User: The target is a DUF4268 domain-containing protein from Chloroflexota, with this sequence: MSHQKHPGIYLIVDFDWPRPFDTEVGKKARVLHETVKNQKWIREAVAGSGGLGNGPGSVWTFWLKDYAALDRLLHDKTDDVSNAYVDFFSSLPKVVEKIREEVVFN

The starting design is an 81-residue minibinder: IRPYRGLVLRVLDFVEPDATPEEIRDNVVAGIRTKLRGDDSPEAREALREMERFAERLKEAAAGAPPEDRIAVARRLTAAQ

In silico complex, binder last:
Amino acid sequence: MSHQKHPGIYLIVDFDWPRPFDTEVGKKARVLHETVKNQKWIREAVAGSGGLGNGPGSVWTFWLKDYAALDRLLHDKTDDVSNAYVDFFSSLPKVVEKIREEVVFN
Amino acid sequence: IRPYRGLVLRVLDFVEPDATPEEIRDNVVAGIRTKLRGDDSPEAREALREMERFAERLKEAAAGAPPEDRIAVARRLTAAQ
């Protein structure tokens, strides 16, 4: 069994876009997307928008292997992904970060 | 470190079996920093310092054990608190 299959940590970020839409914020989202997809230390990142249900209308979910990877994403000022993360989410009117531990069904 | 014992045990559940002693320490510190995210009180700062010292003890204990036993040693030391 590979190390990538060990249960990990989800960082789930619910957010709203600015109203009216700000193209500079959109550029920051693109930078985050491009930066994350090139990083092997993030298992996966997926974004969604425009769904149904209560709360902010958009979500970005990051799947990380352990708490050290989560801390790197949230706090490592020398990391390109971490800088893109902070730059994008600090530009938004509403952001809710949630941390969930992966449940494995056997 | 007693208020954080349960959190440390949960953090250790997500450390890979082949983690180095340094990775064990770093994961434990990361878990505490995450728990205290946004809390700038003197009490939170002191708790973080105490837990950083404890994480260093976990690293040292793990370094003294065979690789296959490192996480078990860290768990045992944590549970004894």
């Amino acid at each position: 069994m590979s190390h990538q299959k060990h249960p990990g940590i989800y960082l789930i970020v619910d957010f709203d876009w600015p109203r009216p839409f700000d193209t500079e914020v959109g550029k920051k989202a693109r930078v985050l997307h491009e930066t994350v997809k090139n990083q092997k230390w993030i298992r996966e990142a997926v974004a969604g928008s425009g769904g149904l249900g209560n709360g902010p209308g958009s979500v970005w979910t990051f799947w990380l292997k352990d708490y050290a990877a989560l801390d790197r994403l949230l706090h490592d000022k020398t990391d390109d992904v971490s800088n893109a993360y902070v730059d994008f989410f600090s530009s938004l009117p509403k952001v809710v970060e949630k941390i969930r531990e992966e449940v494995v069904f056997n | 470190i007693r208020p954080y014992r349960g959190l440390v045990l949960r953090v250790l559940d997500f450390v890979e079996p082949d983690a180095t002693p340094e990775e064990i320490r770093d994961n434990v510190v990361a878990g505490i920093r995450t728990k205290l995210r946004g809390d700038d009180s003197p009490e939170a700062r002191e708790a973080l310092r105490e837990m950083e010292r404890f994480a260093e003890r976990l690293k040292e204990a793990a370094a003294g054990a065979p690789p296959e036993d490192r996480i078990a040693v860290a768990r045992r030391l944590t549970a004894a608190q």

What is the site like?

Reply: The target presents a helical face bearing Y67, L70, D71, L74 and H75, strands carrying acidic E97 and E101, and loops around H6 and D66. The binder meets it with its first two helices and adjoining loops. All structures and binding effects here are computed estimates, untested by experiment.

User: Call the best design so far the template. Is the binder mutant E16D/D18E predicted to improve on it?

Reply: No, it is predicted to be roughly equal, so the template stays. Shortening loop residue 16 trades a salt bridge with target K65 for contact with target H6. Position 18 has no lasting contact either way.

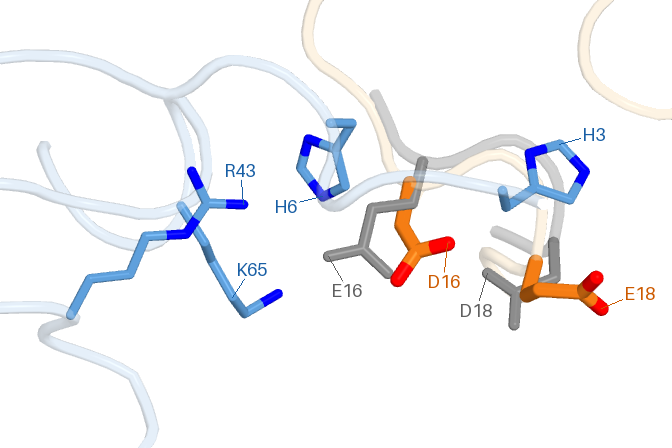
E16D/D18E with target H3, H6, R43 and K65; old side chains are gray, new ones orange and target residues blue. These views use one predicted model apiece and draw its polar contacts as dashes; the description keeps to bonds found in a majority of the models.

User: Summarise the binding consequence of F14R/N27D.

Reply: Predicted binding is greatly reduced. In helix 1, R14 forms a salt bridge with target E101 but leaves target P7. In helix 2, D27 loses hydrogen bonds to target D66 and the Y67 backbone, and puts a negative charge beside D66. Repulsion is plausible, though either substitution could be responsible.

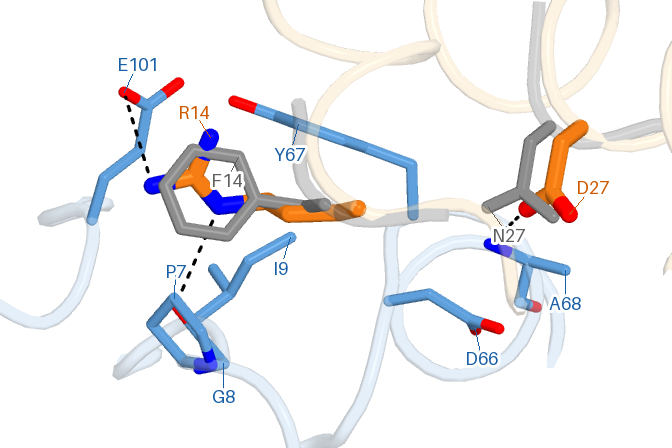
F14R/N27D with target P7, G8, I9, D66, Y67, A68 and E101.

User: Does D18N enhance binding?

Reply: No, predicted binding is essentially unaltered. This loop position still has no steady partner, and a new backbone hydrogen bond from binder F14 to target H6 brings no clear gain.

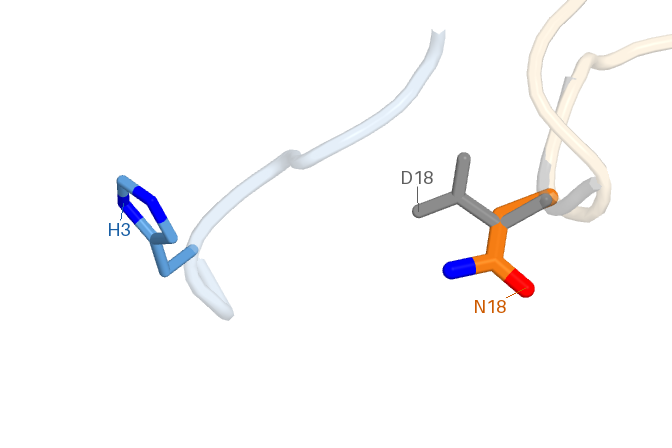
D18N with target H3.

User: Is R10N/R33E an improvement on the template?

Reply: No, it is predicted to be a large step backward. The binder can no longer be placed reliably, so its new contacts are unknown. The lost arginines form salt bridges with target E101 and D71 in the template, and glutamate would probably repel D71.

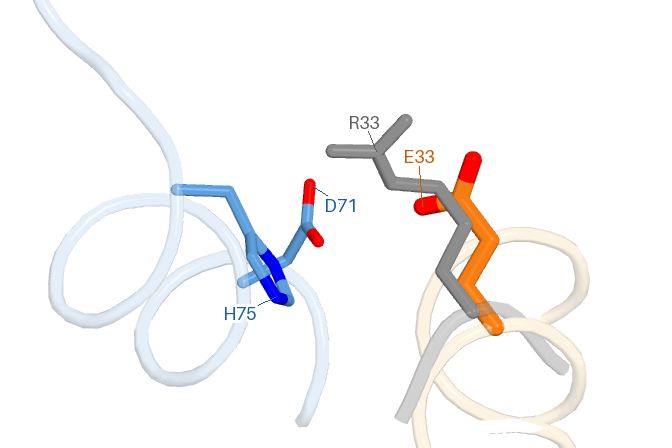
R33E with target D71 and H75.

User: What is the binding consequence of D13N/R33Y?

Reply: Reduced binding is expected. R33 pairs with target D71 and rests against target H75, whereas tyrosine only grazes D71. The links from binder E16 to target K65 and binder R37 to target H75 also disappear. Position 13 has no steady contact before or after, making R33Y the likelier cause.

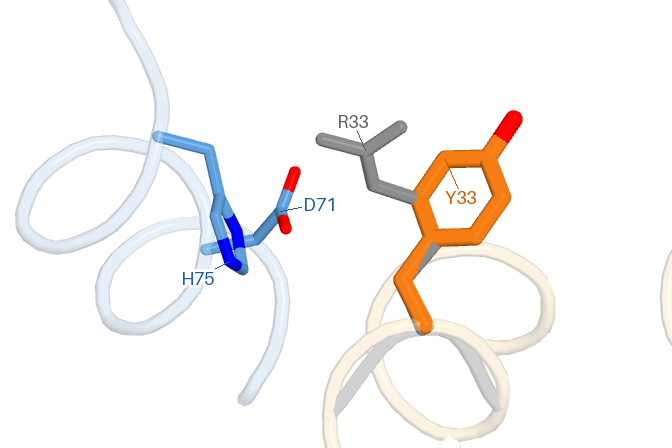
R33Y with target D71 and H75.

User: Does F14L enhance binding?

Reply: Yes, it enhances predicted binding and becomes the template. Leucine keeps the packing against target P7, I9 and E101, and exchanges G8 for Y67. Binder residues 13 to 15 gain backbone hydrogen bonds to target H6, suggesting that removing the bulky ring lets the end of helix 1 settle closer.

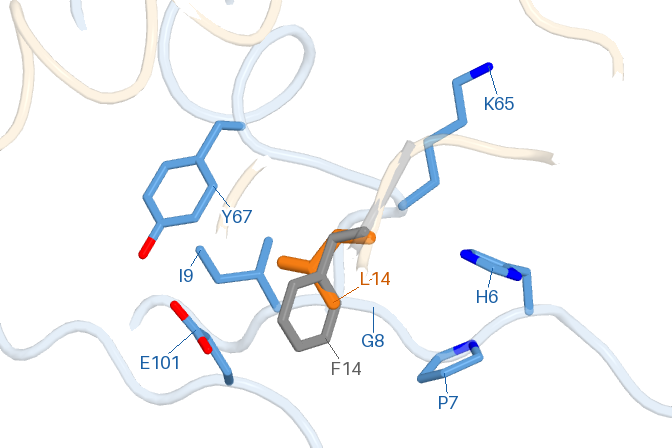
F14L with target H6, P7, G8, I9, Y67 and E101.

User: Is T34H/R37N an improvement?

Reply: No, the prediction is a large step backward. H34 keeps threonine's contact with target Y67 and adds I99. However, N37 loses arginine's packing against target L74, hydrogen bond to H75 and salt bridge with E97. A short, neutral side chain seems unable to serve these partners.

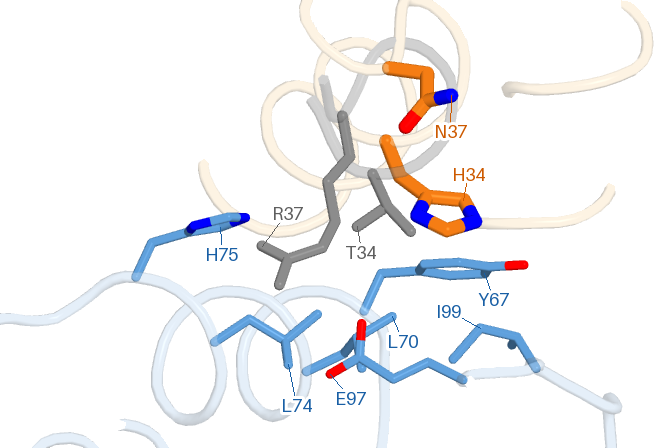
T34H/R37N with target Y67, L74, H75, E97 and I99.

User: Summarise what T34I/G64E does to binding.

Reply: Predicted binding is enhanced, and both substitutions join the template. Position 34 shifts from target Y67 to L70 and D71, where isoleucine's larger nonpolar surface probably fits the helical face better. Position 64, in helix 3, stays off the interface and may simply be a passenger.

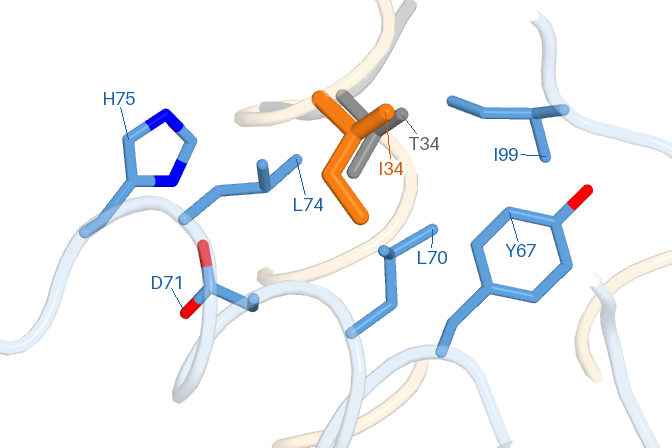
T34I with target Y67, L70, D71 and L74.

User: Does L14V/V15K enhance binding?

Reply: No, it reduces predicted binding. V14 loses target P7 and G8 while picking up D66. K15 gives up a backbone hydrogen bond to target H6 and pairs with D66, but sits near the target's positive K65. Binder E16 also approaches the like-charged D66, and binder N27 loses its hydrogen bond there. The new salt bridge apparently cannot offset these disruptions.

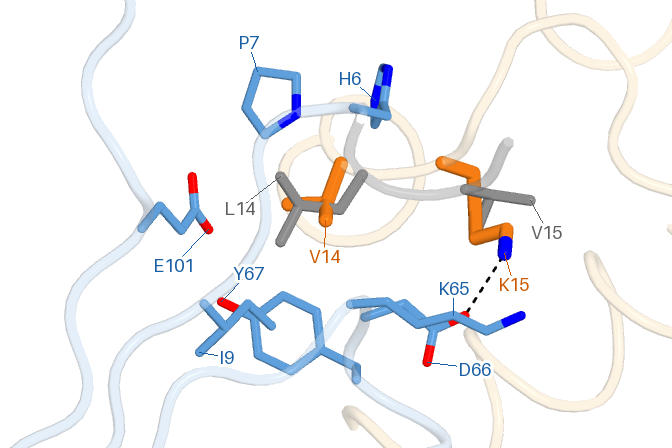
L14V/V15K with target H6, P7, K65 and D66.

User: Would R33Q/R37T improve on the template?

Reply: No, a step backward is predicted. Q33 hydrogen-bonds to target D71, and T37 only brushes target H75. The salt bridges to target D71 and E97 are gone, suggesting that polarity alone cannot replace arginine's charge and reach.

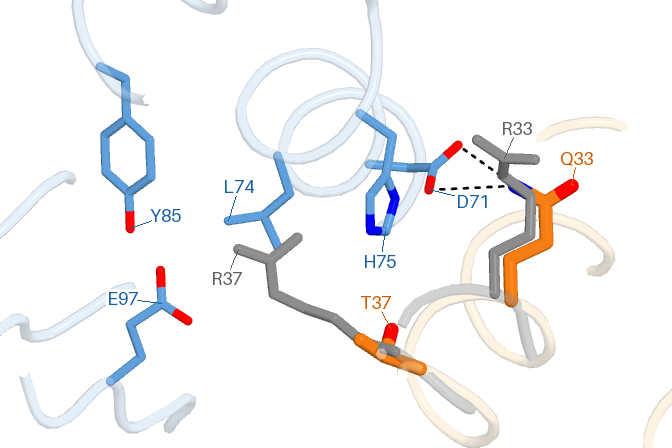
R33Q/R37T with target D71, L74, H75 and E97.

User: What does E16T/R33S mean for binding?

Reply: Reduced binding is predicted. T16 still lies against target H6, although binder V15 loses its backbone hydrogen bond there. Serine at 33 scarcely reaches target D71 and H75, and the missing salt bridge probably matters most.

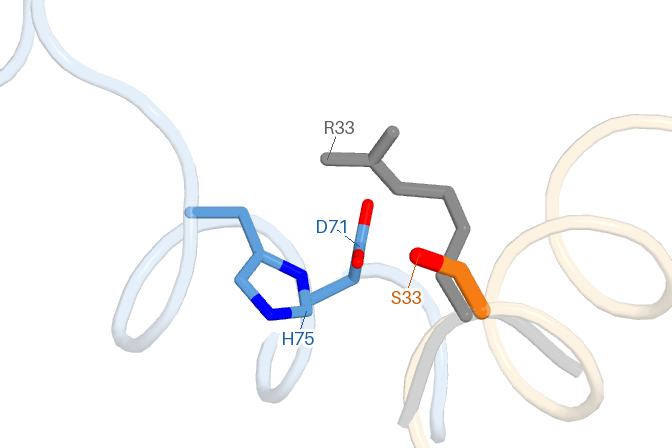
R33S with target D71 and H75.

User: Does L7F/A30G enhance binding?

Reply: Yes, it enhances modelled binding, and both substitutions enter the template. F7 rests against target Y67, which leucine only skims. G30 has less contact with target Y67 and D71 than alanine, while binder I34 gains packing against target Y67 and L74. The larger ring and the vacated space may together allow a closer fit, but their contributions are not separated.

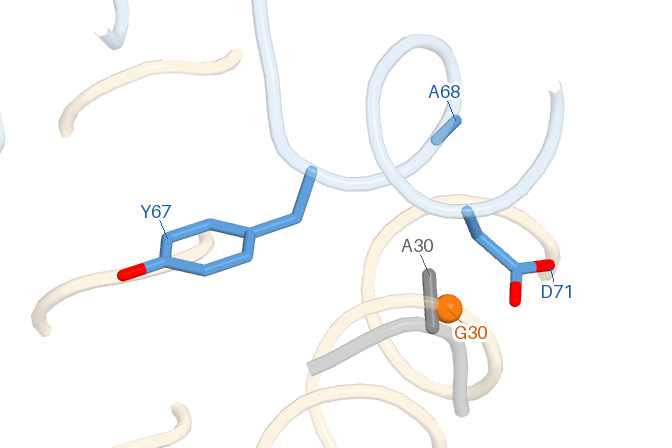
A30G with target Y67, A68 and D71.

User: Is F7Y/R37K an improvement?

Reply: No, it is predicted to be a step backward. Y7 still contacts target Y67. K37 retains target L74 and the E97 salt bridge but loses the hydrogen bond to H75. Arginine's broad guanidinium group may serve several partners better, though the added hydroxyl at 7 could also carry a cost.

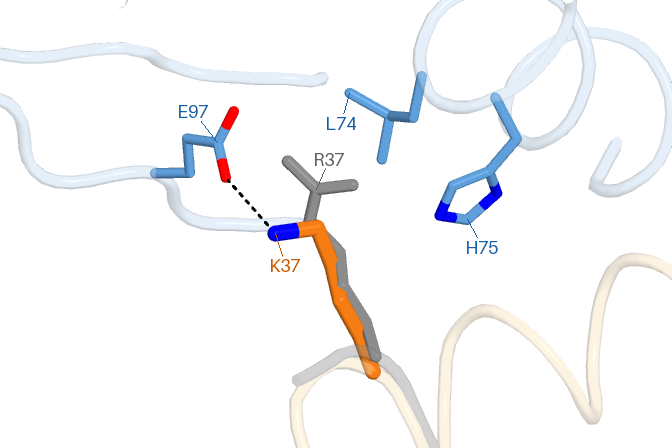
R37K with target L74, H75 and E97.

User: Summarise the binding consequence of L14A.

Reply: Predicted binding is about the same, so the template keeps leucine. Alanine preserves the backbone hydrogen bond to target H6 and contact with Y67. It loses target E101, and binder I34 loses target Y67 and L74, so the contacts do not fully explain the tie. A large side chain seems unnecessary here.

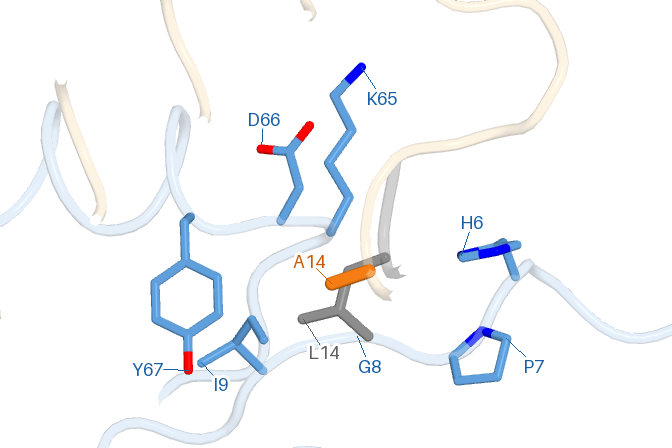
L14A with target H6, P7, I9 and Y67.

User: Does F7L/N27T enhance binding?

Reply: No, it sharply reduces predicted binding. L7 has no stable contact with target Y67. T27 loses asparagine's hydrogen bonds to target D66 and the backbone of Y67 and A68, probably because a short hydroxyl-bearing side chain cannot reproduce the amide's geometry. Both losses may contribute.

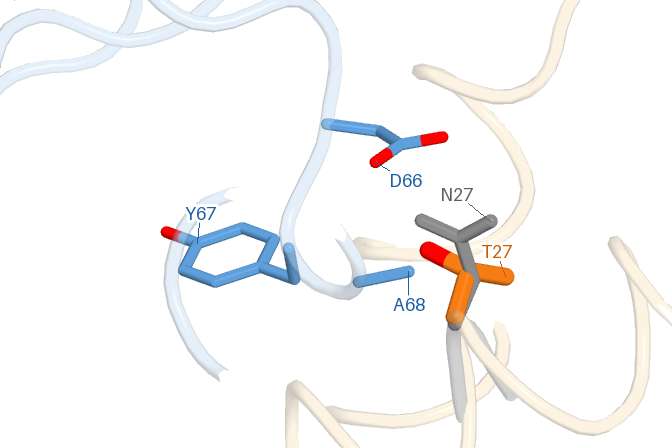
N27T with target D66, Y67 and A68.

User: Is F7M/R33P an improvement on the template?

Reply: No, a large step backward is predicted, with no dependable bound arrangement to inspect. The mutant removes the ring that meets target Y67 and the charge that pairs with target D71. Proline may also distort helix 2.

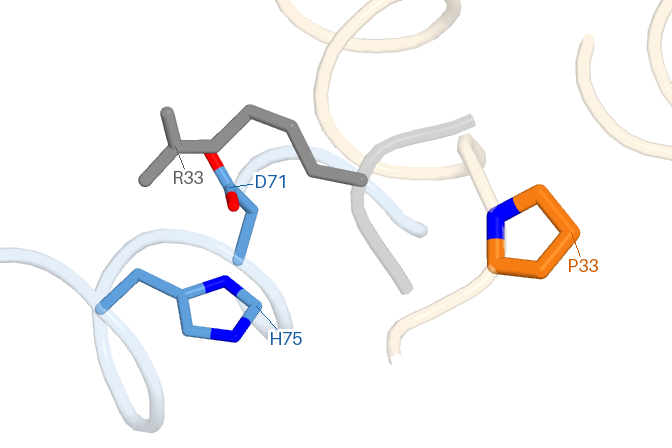
R33P, laid onto the template's pose, with target D71 and H75.

User: Which design is best overall?

Reply: The L7F/F14L/A30G/T34I/G64E mutant, which has a confidently modelled interface and is predicted to bind far better than the start: IRPYRGFVLRVLDLVEPDATPEEIRDNVVGGIRIKLRGDDSPEAREALREMERFAERLKEAAAEAPPEDRIAVARRLTAAQ

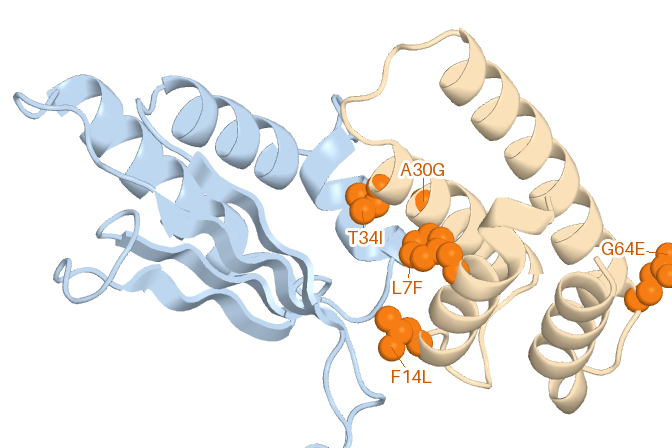
The final complex, with the target pale blue, the binder pale orange and side chains that differ from the start as orange spheres.

User: What does this target want from a binder?

Reply: The predictions favor a nonpolar center flanked by arginines. Binder F7, V11 and L14 gather around target Y67, and I34 extends the patch to target L70 and L74. Glycine at 30 is favored in combination with F7. At 14, leucine or alanine appears to suit better than phenylalanine, with the nearby backbone bonding to target H6.

Around that center, they favor R33 for target D71, R37 for target H75 and E97, R10 for target E101, and the neutral amide of N27 for target D66 and the adjacent backbone, although none of these is changed alone.

They disfavor shortening or neutralizing those arginines, placing like charges beside target K65, D66 or D71, and putting proline in helix 2.